Side-chain replacements in a minibinder against a TOPRIM domain protein

The target is a TOPRIM nucleotidyl transferase/hydrolase domain-containing protein from Gammaproteobacteria.

Target sequence: RSYLRSRATPRSYEGMVKESDNIHVISVGGTSFKRYMELARELGIITAVVRDNDKDYQVNCVENYIEHVSDKIKVFSDEDTERYTFEVCIYQDNKAICDAIFSGGRISKTPLEFMLSHKAESAFQLLDNHSELLTVPDYIKRAITWINE

Starting binder: NGDDDAEIERRFQALADLLGRLALLATLDARAAGNRVKPVVEQEEDDDGNAVVTVDLTIDVPEDYYLGLNFYLERSHDGDMVFEITPSRIPKQ

Folding the sequences together gives this model.
Amino acid sequence: RSYLRSRATPRSYEGMVKESDNIHVISVGGTSFKRYMELARELGIITAVVRDNDKDYQVNCVENYIEHVSDKIKVFSDEDTERYTFEVCIYQDNKAICDAIFSGGRISKTPLEFMLSHKAESAFQLLDNHSELLTVPDYIKRAITWINE
Amino acid sequence: NGDDDAEIERRFQALADLLGRLALLATLDARAAGNRVKPVVEQEEDDDGNAVVTVDLTIDVPEDYYLGLNFYLERSHDGDMVFEITPSRIPKQ
């Protein structure tokens, strides 16, 4: 049982953790990420870190993890600085679906602008409308493939 | 007052954004494994300012049960927040 309790945290990172015969998706943010990575290494837990590149793949996804990566801990993110966050990746890989859902007479923002400013609402609408038709961004597929090996 | 209310709403929105991203990622993960997923999204707020957001995922795996994932976010009117993710096994009939 993994639970997040009410605490204000800095920007969160998302990770997938393989434990025994199960894969768990958890969000790890701030300073607690380093403690989790140390524990995962000690316990031999296979861990895929799935995160945004935040417009600096080299620093955010490579250099920050040099002390933690191993044959059991790997970081997955898009390498293109133009695809800097999850919502941009989803939009670029699913333009037709996102344009259809988020283009309306009452939406003054472009579809991508709406997705970036209303992250929860856009995620909920994607879940409700056409989730089975969504193209999975490559870095997420690579993480899933790797953690299942 | 107004500053506290704005901070509470900001924190609630950040947790809701996280919930939406995690629920969508879990759905994409299940689909990449070849499983159908049925999501149900509910959002409610009462007159007192208590709010609840949920996403329930029902994942059709090749077993005699569905895998359930409940993503739950609650904000009480006084600013207390609960964010929980609960897995379950739902018997197939």

Every structure and effect described here is computed, and none has been measured in the laboratory.

Design 1. The binding prediction for R21Y/E84K is a loss. In the parent, here the starting binder, Arg21 of the first helix forms salt bridges with target Glu14, Asp52 and Glu87 and a hydrogen bond with Thr85. Tyr21 still lies against target Glu14 and Phe86 but makes none of these bonds, and the binder shifts, taking its Leu25 off Phe86. Binder position 84 has no lasting contact in either form. Removing a positive charge from an acidic site is the likelier cause, although the replacements are not separated.

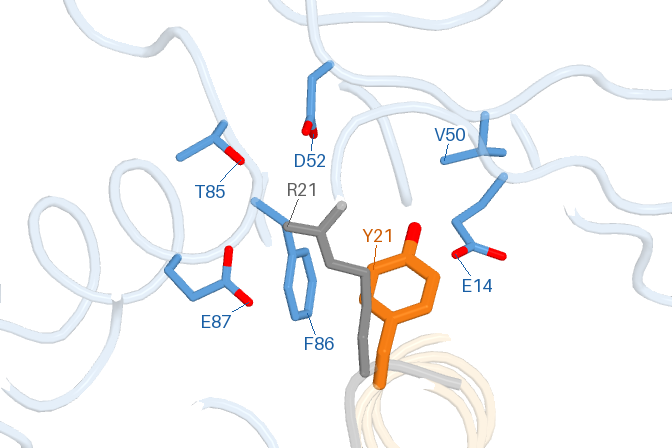
R21Y beside target Glu14, Asp52, Thr85, Phe86 and Glu87, with the old side chain gray, the new one orange and target residues blue. These views use one predicted model apiece and draw its polar contacts as dashes; the text goes by what most predictions agree on, which may be fewer bonds.

Design 2. Incorporating Q43L is predicted to reduce affinity. Binder Gln43, on the first strand, rests against target Phe124, and Leu43 does the same from a shifted position. Leucine might seem a natural partner for an aromatic ring, but it gains no new contact, and the contacts leave the loss unexplained.

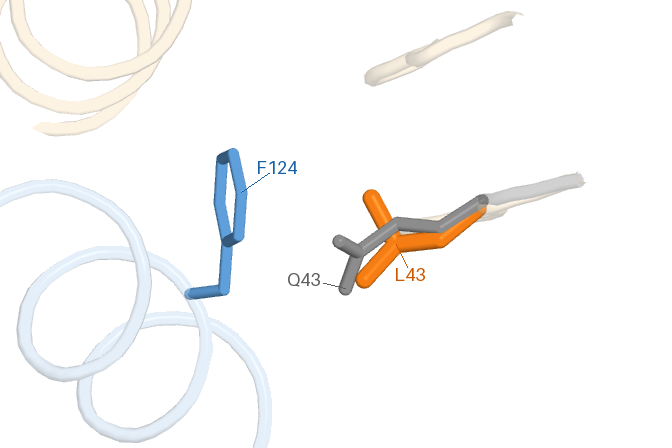
Q43L beside target Phe124, with the old binder superimposed on the new pose.

Design 3. With T27M, the binder is predicted to hold the target about as well as before. Both Thr27 and Met27 in the first helix touch target Leu127. A shift brings binder Leu24 against target Ala123 without evident benefit. The longer side chain appears to be tolerated, and the parent is retained.

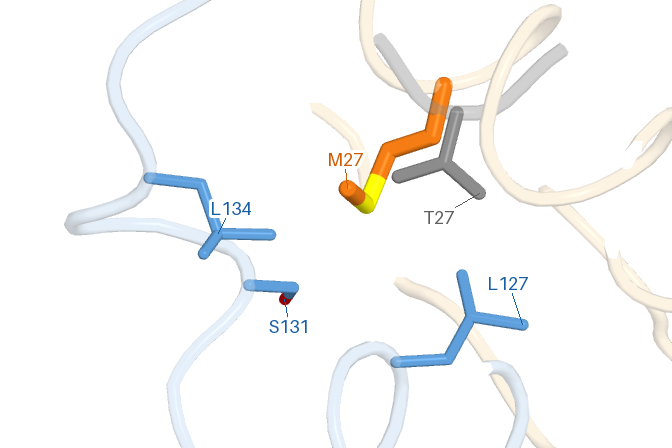
T27M with target Leu127, Ser131 and Leu134.

Design 4. For R21I/V53R, the modelled hold on the target is much looser. The complex cannot be placed reliably, so the new contacts are unknown. Binder Ile21 cannot supply the arginine's salt bridges, while Arg53 puts a long, charged side chain where a valine of the second strand meets target Phe124. Either could be responsible.

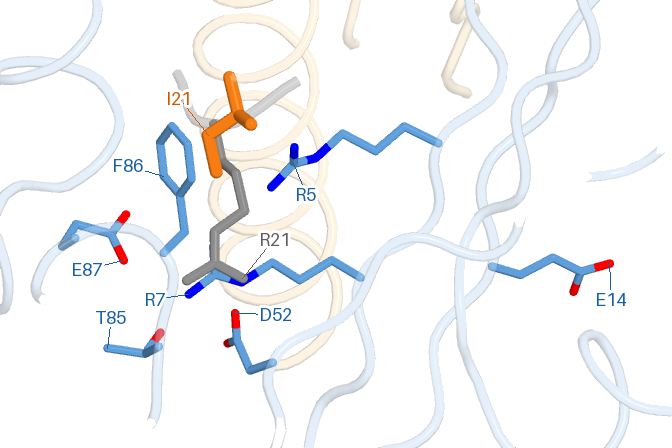
R21I with target Glu14, Asp52, Thr85, Phe86 and Glu87.

Design 5. Given L28V/R31L, the expected binding is diminished. Binder Val28 keeps the leucine's contacts with target loop residues Leu134 and Val136. Binder Arg31 hydrogen-bonds to the backbone of target Ser131, Glu132 and Leu134, whereas Leu31 touches only Glu132. The binder moves and its Leu24 meets target Ala123, but two shorter side chains may cover this patch less well. Their individual effects are unresolved.

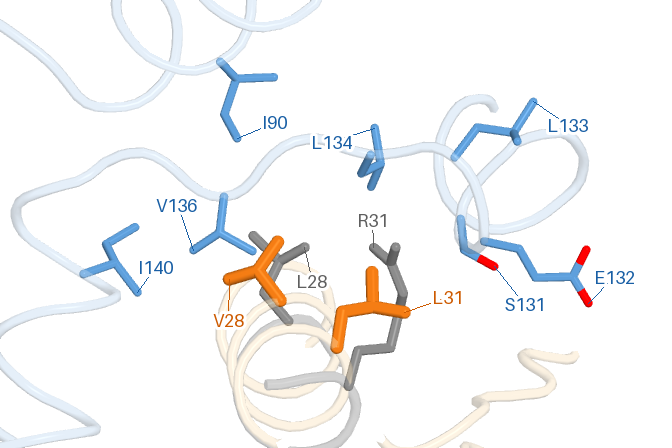
L28V/R31L with target Ser131, Glu132, Leu134 and Val136.

Design 6. The computed result for R21L is a large loss of binding. Binder Leu21 retains only the contact with target Phe86, giving up the salt bridges and the hydrogen bond to Thr85. Binder Arg31 also stops resting against target Ser131. This single replacement isolates position 21 and, consistent with the tyrosine and isoleucine designs, suggests that the acidic site needs a positive partner.

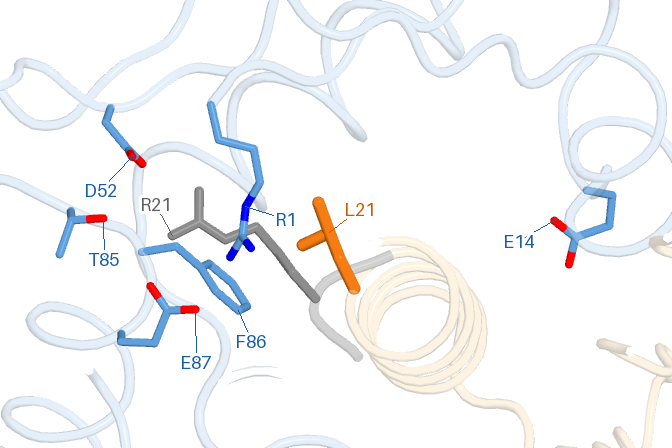
R21L with target Glu14, Asp52, Thr85, Phe86 and Glu87.

Design 7. Introducing R31M/Q43R is predicted to boost affinity. Binder Met31 gives up the arginine's backbone hydrogen bonds but lies along target Ser131, Glu132, Leu134 and Val136, reaching more of this patch than Leu31 does in design 5. Binder Arg43 stays against target Phe124 and adds a salt bridge with Glu121. As the binder resettles, its Leu24 meets target Ala123 and its Leu28 meets Phe86. Broader nonpolar contact and the new charge pair could both contribute, so neither replacement takes sole credit. This design becomes the parent.

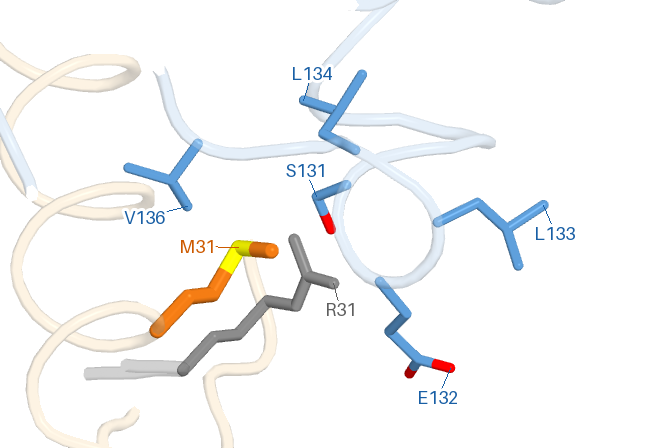
R31M with target Ser131, Glu132, Leu134 and Val136.

Design 8. R43W makes the binder bind the target less well in the prediction. Binder Trp43 maintains contact with target Phe124, but the salt bridge to Glu121 disappears and the binder is displaced. Since leucine also fares poorly here, a polar tip, able in arginine's case to pair with the glutamate, appears more useful than hydrophobic bulk.

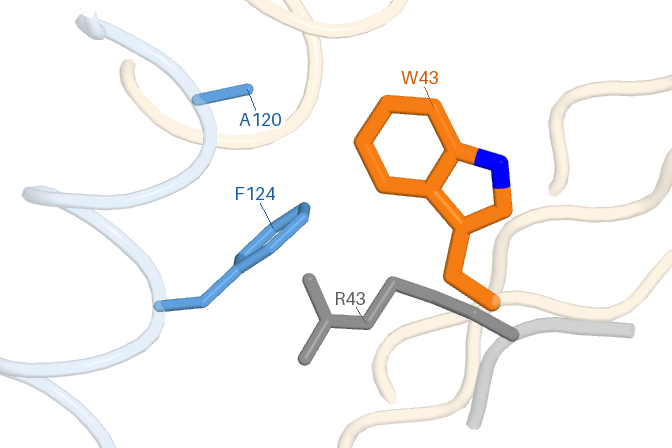
R43W with target Ala120 and Phe124, the old binder being superimposed on the new pose.

Design 9. With V41T, the predicted hold on the target is looser. Binder Val41, on the first strand, sits against target Phe124, Leu127 and Asp128. Thr41 keeps these neighbours through a shift and adds a hydrogen bond to Asp128. Placing a hydroxyl beside two hydrophobic side chains may cost more than the new bond returns.

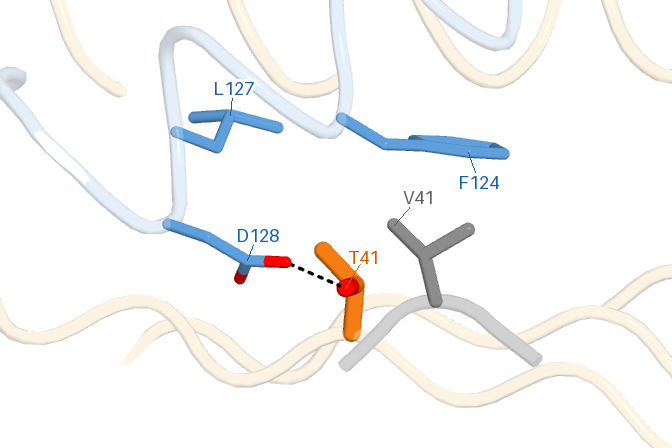
V41T with target Phe124, Leu127 and Asp128.

Design 10. Given L18E, the model expects improved binding. Neither Leu18 nor Glu18, in the binder's first helix, makes a persistent contact with the target. The binder's placement changes, but the contacts do not account for the gain. This design becomes the parent, carrying L18E/R31M/Q43R.

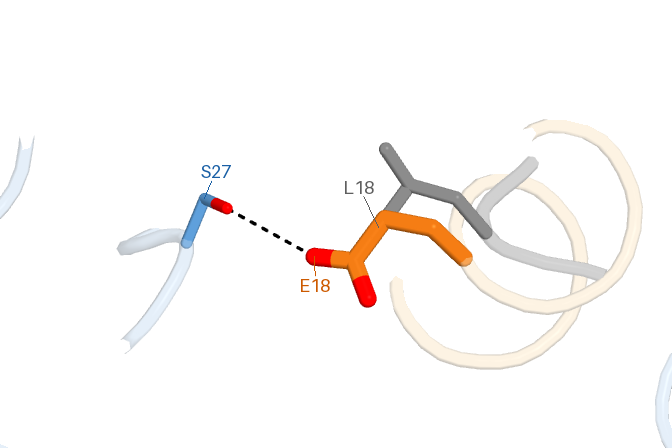
L18E with target Ser27.

Design 11. The binding prediction for G20I/A32F is a large loss, and the arrangement of the complex is uncertain. In the parent's first helix, Gly20 just grazes target Ala123 and Phe124, while Ala32 fits against Lys141 and Ile144. Both replacements add considerable bulk facing target helices. Crowding is plausible, but cannot be assigned to either position.

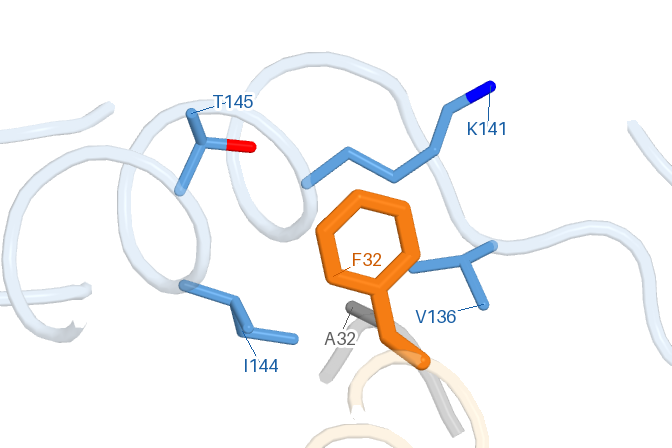
A32F with target Val136, Lys141, Ile144 and Thr145.

Design 12. Incorporating L28I/A33Q is expected to reduce affinity sharply. Binder Leu28 touches target Phe86, Leu134 and Val136, but Ile28 reaches only Val136. Binder Gln33 has no stable partner, where the alanine brushes target Ile144. The binder shifts, its Met31 leaving target Leu134 and Val136 and its Ala32 leaving Lys141. Taken with design 5, this suggests that branching near the backbone suits position 28 poorly, although both designs carry a second replacement.

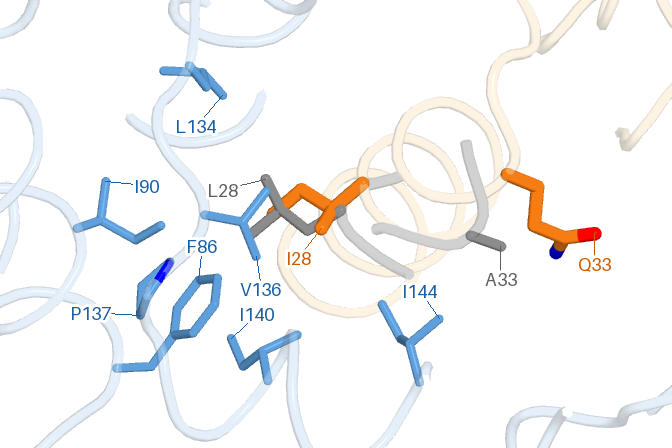
L28I/A33Q with target Phe86, Leu134, Val136 and Ile144.

Design 13. With A23I/L24M, the binder is predicted to bind far worse, and no dependable complex emerges. In the parent's first helix, Ala23 lies at the edge of contact with target Leu127, and Leu24 nestles among Phe86, Ala123 and Leu127. Enlarging the first or reshaping the second could disturb this fit.

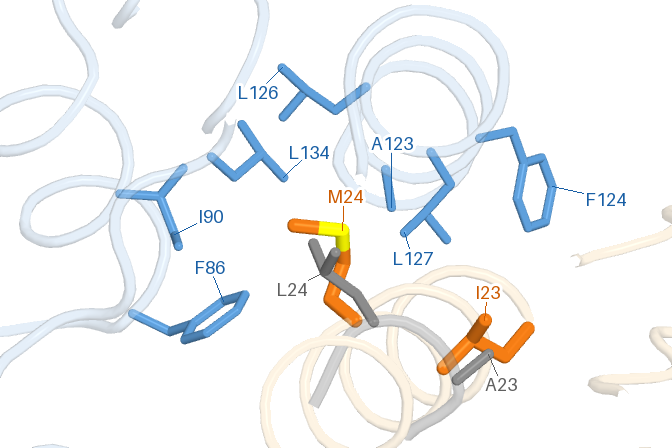
A23I/L24M with target Phe86, Ala123, Phe124 and Leu127.

Design 14. For D80E, the computed hold is neither appreciably tighter nor looser. Binder position 80, on the fourth strand, has no sustained target contact with either side chain, although the binder moves. A neutral result is reasonable for a replacement that preserves charge outside the contact surface, and the parent is retained.

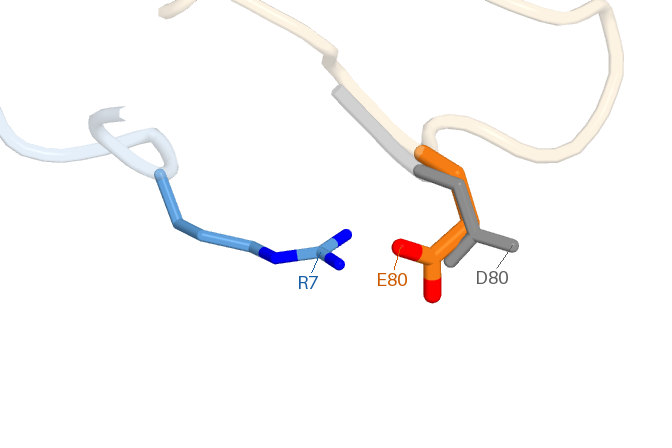
D80E with target Arg7.

Design 15. Given A33R/L67V, the expected binding is diminished. Binder Arg33 lies against target Ile144 and hydrogen-bonds to Asn148, while position 67, on the third strand, has no regular contact before or after. The binder shifts, separating its Met31 from target Val136 and its Ala32 from Lys141 and Ile144. These losses may outweigh the new bond, though an indirect effect of binder Val67 cannot be excluded.

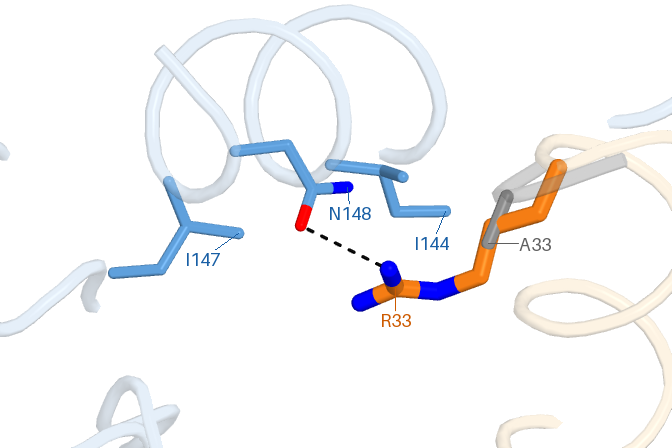
A33R with target Ile144, Ile147 and Asn148.

Design 16. The modelled result for L24Y is a large loss of binding, with no trustworthy placement of the binder. The site that binder Leu24 occupies among target Phe86, Ala123 and Leu127 probably cannot accommodate a rigid, hydroxyl-bearing ring. Together with the methionine-containing design 13, this points to a need for leucine's particular shape.

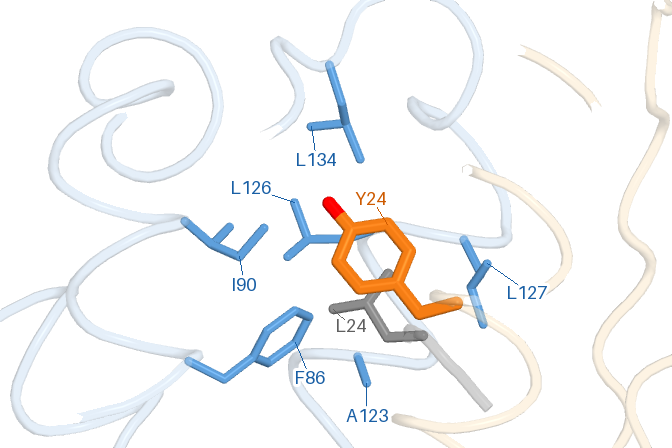
L24Y with target Phe86, Ala123 and Leu127.

Design 17. Incorporating D17N is predicted to leave affinity essentially unaltered. Despite a shift, binder Asn17 in the first helix reproduces the aspartate's contact with target Lys119 and its hydrogen bond to the backbone of Ala120. The negative charge therefore seems dispensable, and the parent is retained.

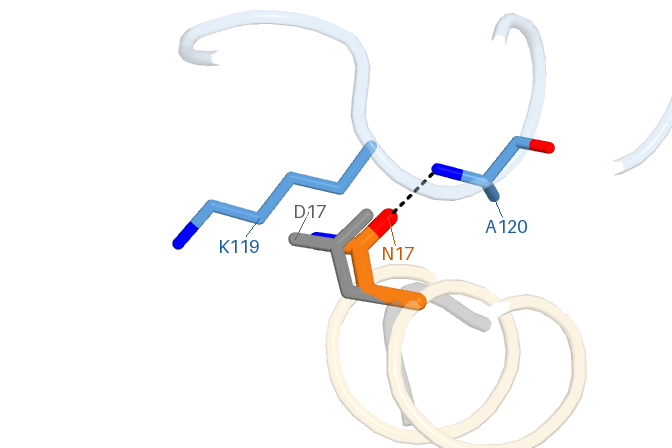
D17N with target Lys119 and Ala120.

Design 18. D17M makes the binder bind much worse in the prediction. Binder Met17 touches target Lys119 and Ala120 from an altered pose, but the backbone hydrogen bond is gone. The contrast with asparagine suggests that this position depends on a short polar side chain able to make that bond.

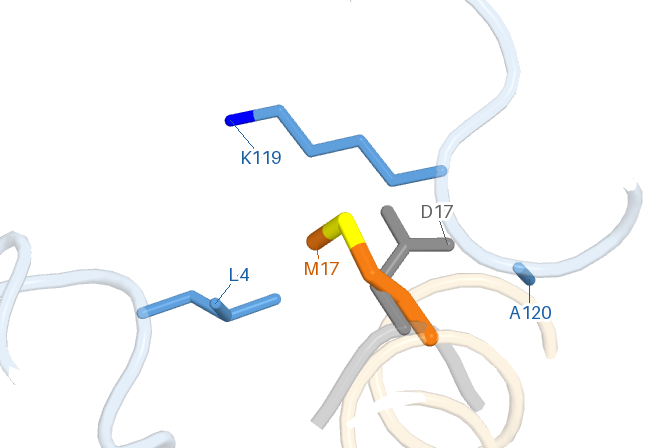
D17M with target Leu4, Lys119 and Ala120.

The best binder overall is design 10, which carries L18E/R31M/Q43R. It is predicted to bind far better than the starting binder, and its interface is modelled with confidence.

Final binder: NGDDDAEIERRFQALADELGRLALLATLDAMAAGNRVKPVVEREEDDDGNAVVTVDLTIDVPEDYYLGLNFYLERSHDGDMVFEITPSRIPKQ

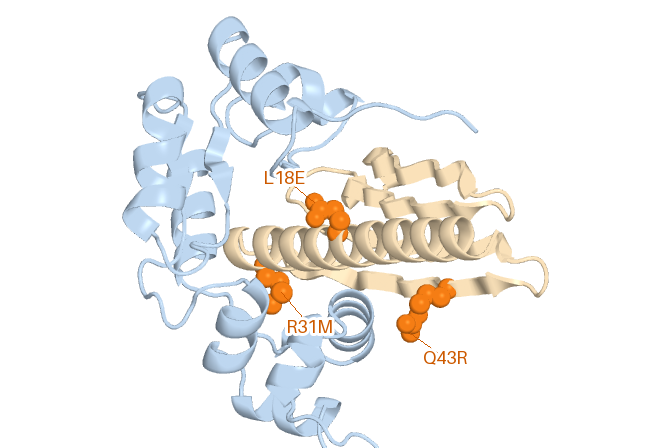
The whole final complex, with the target pale blue, the binder pale orange and the side chains that differ from the start as orange spheres.

Against this target, the predictions favor a closely fitted nonpolar face on the binder's first helix and adjoining strands. Binder Leu24 sits among target Phe86, Ala123 and Leu127, Leu28 spans Phe86, Leu134 and Val136, and the flexible Met31 extends along the stretch from Ser131 to Val136. Binder Val41, supported by Val53 and Val55, covers the surface around target Phe124 and Leu127.

The predictions also favor specific polar partners around that face. Binder position 21 calls for arginine, which in the final complex pairs with target Asp52 and lies against Phe86. Arginine at binder position 43 reaches target Glu121, and aspartate or asparagine at 17 bonds to the backbone of Ala120. Glutamate is preferred to leucine at binder position 18, for reasons the contacts do not reveal.

The binder replacements to avoid, on these predictions, are hydrophobic side chains at 17, 21 and 43, tyrosine at 24 and threonine at 41. Evidence from paired replacements also argues, less firmly, for keeping leucine at 28 and small residues at 20, 23, 32 and 33. An added hydrogen bond does not by itself improve predicted binding, and is best not pursued at the expense of the nonpolar fit.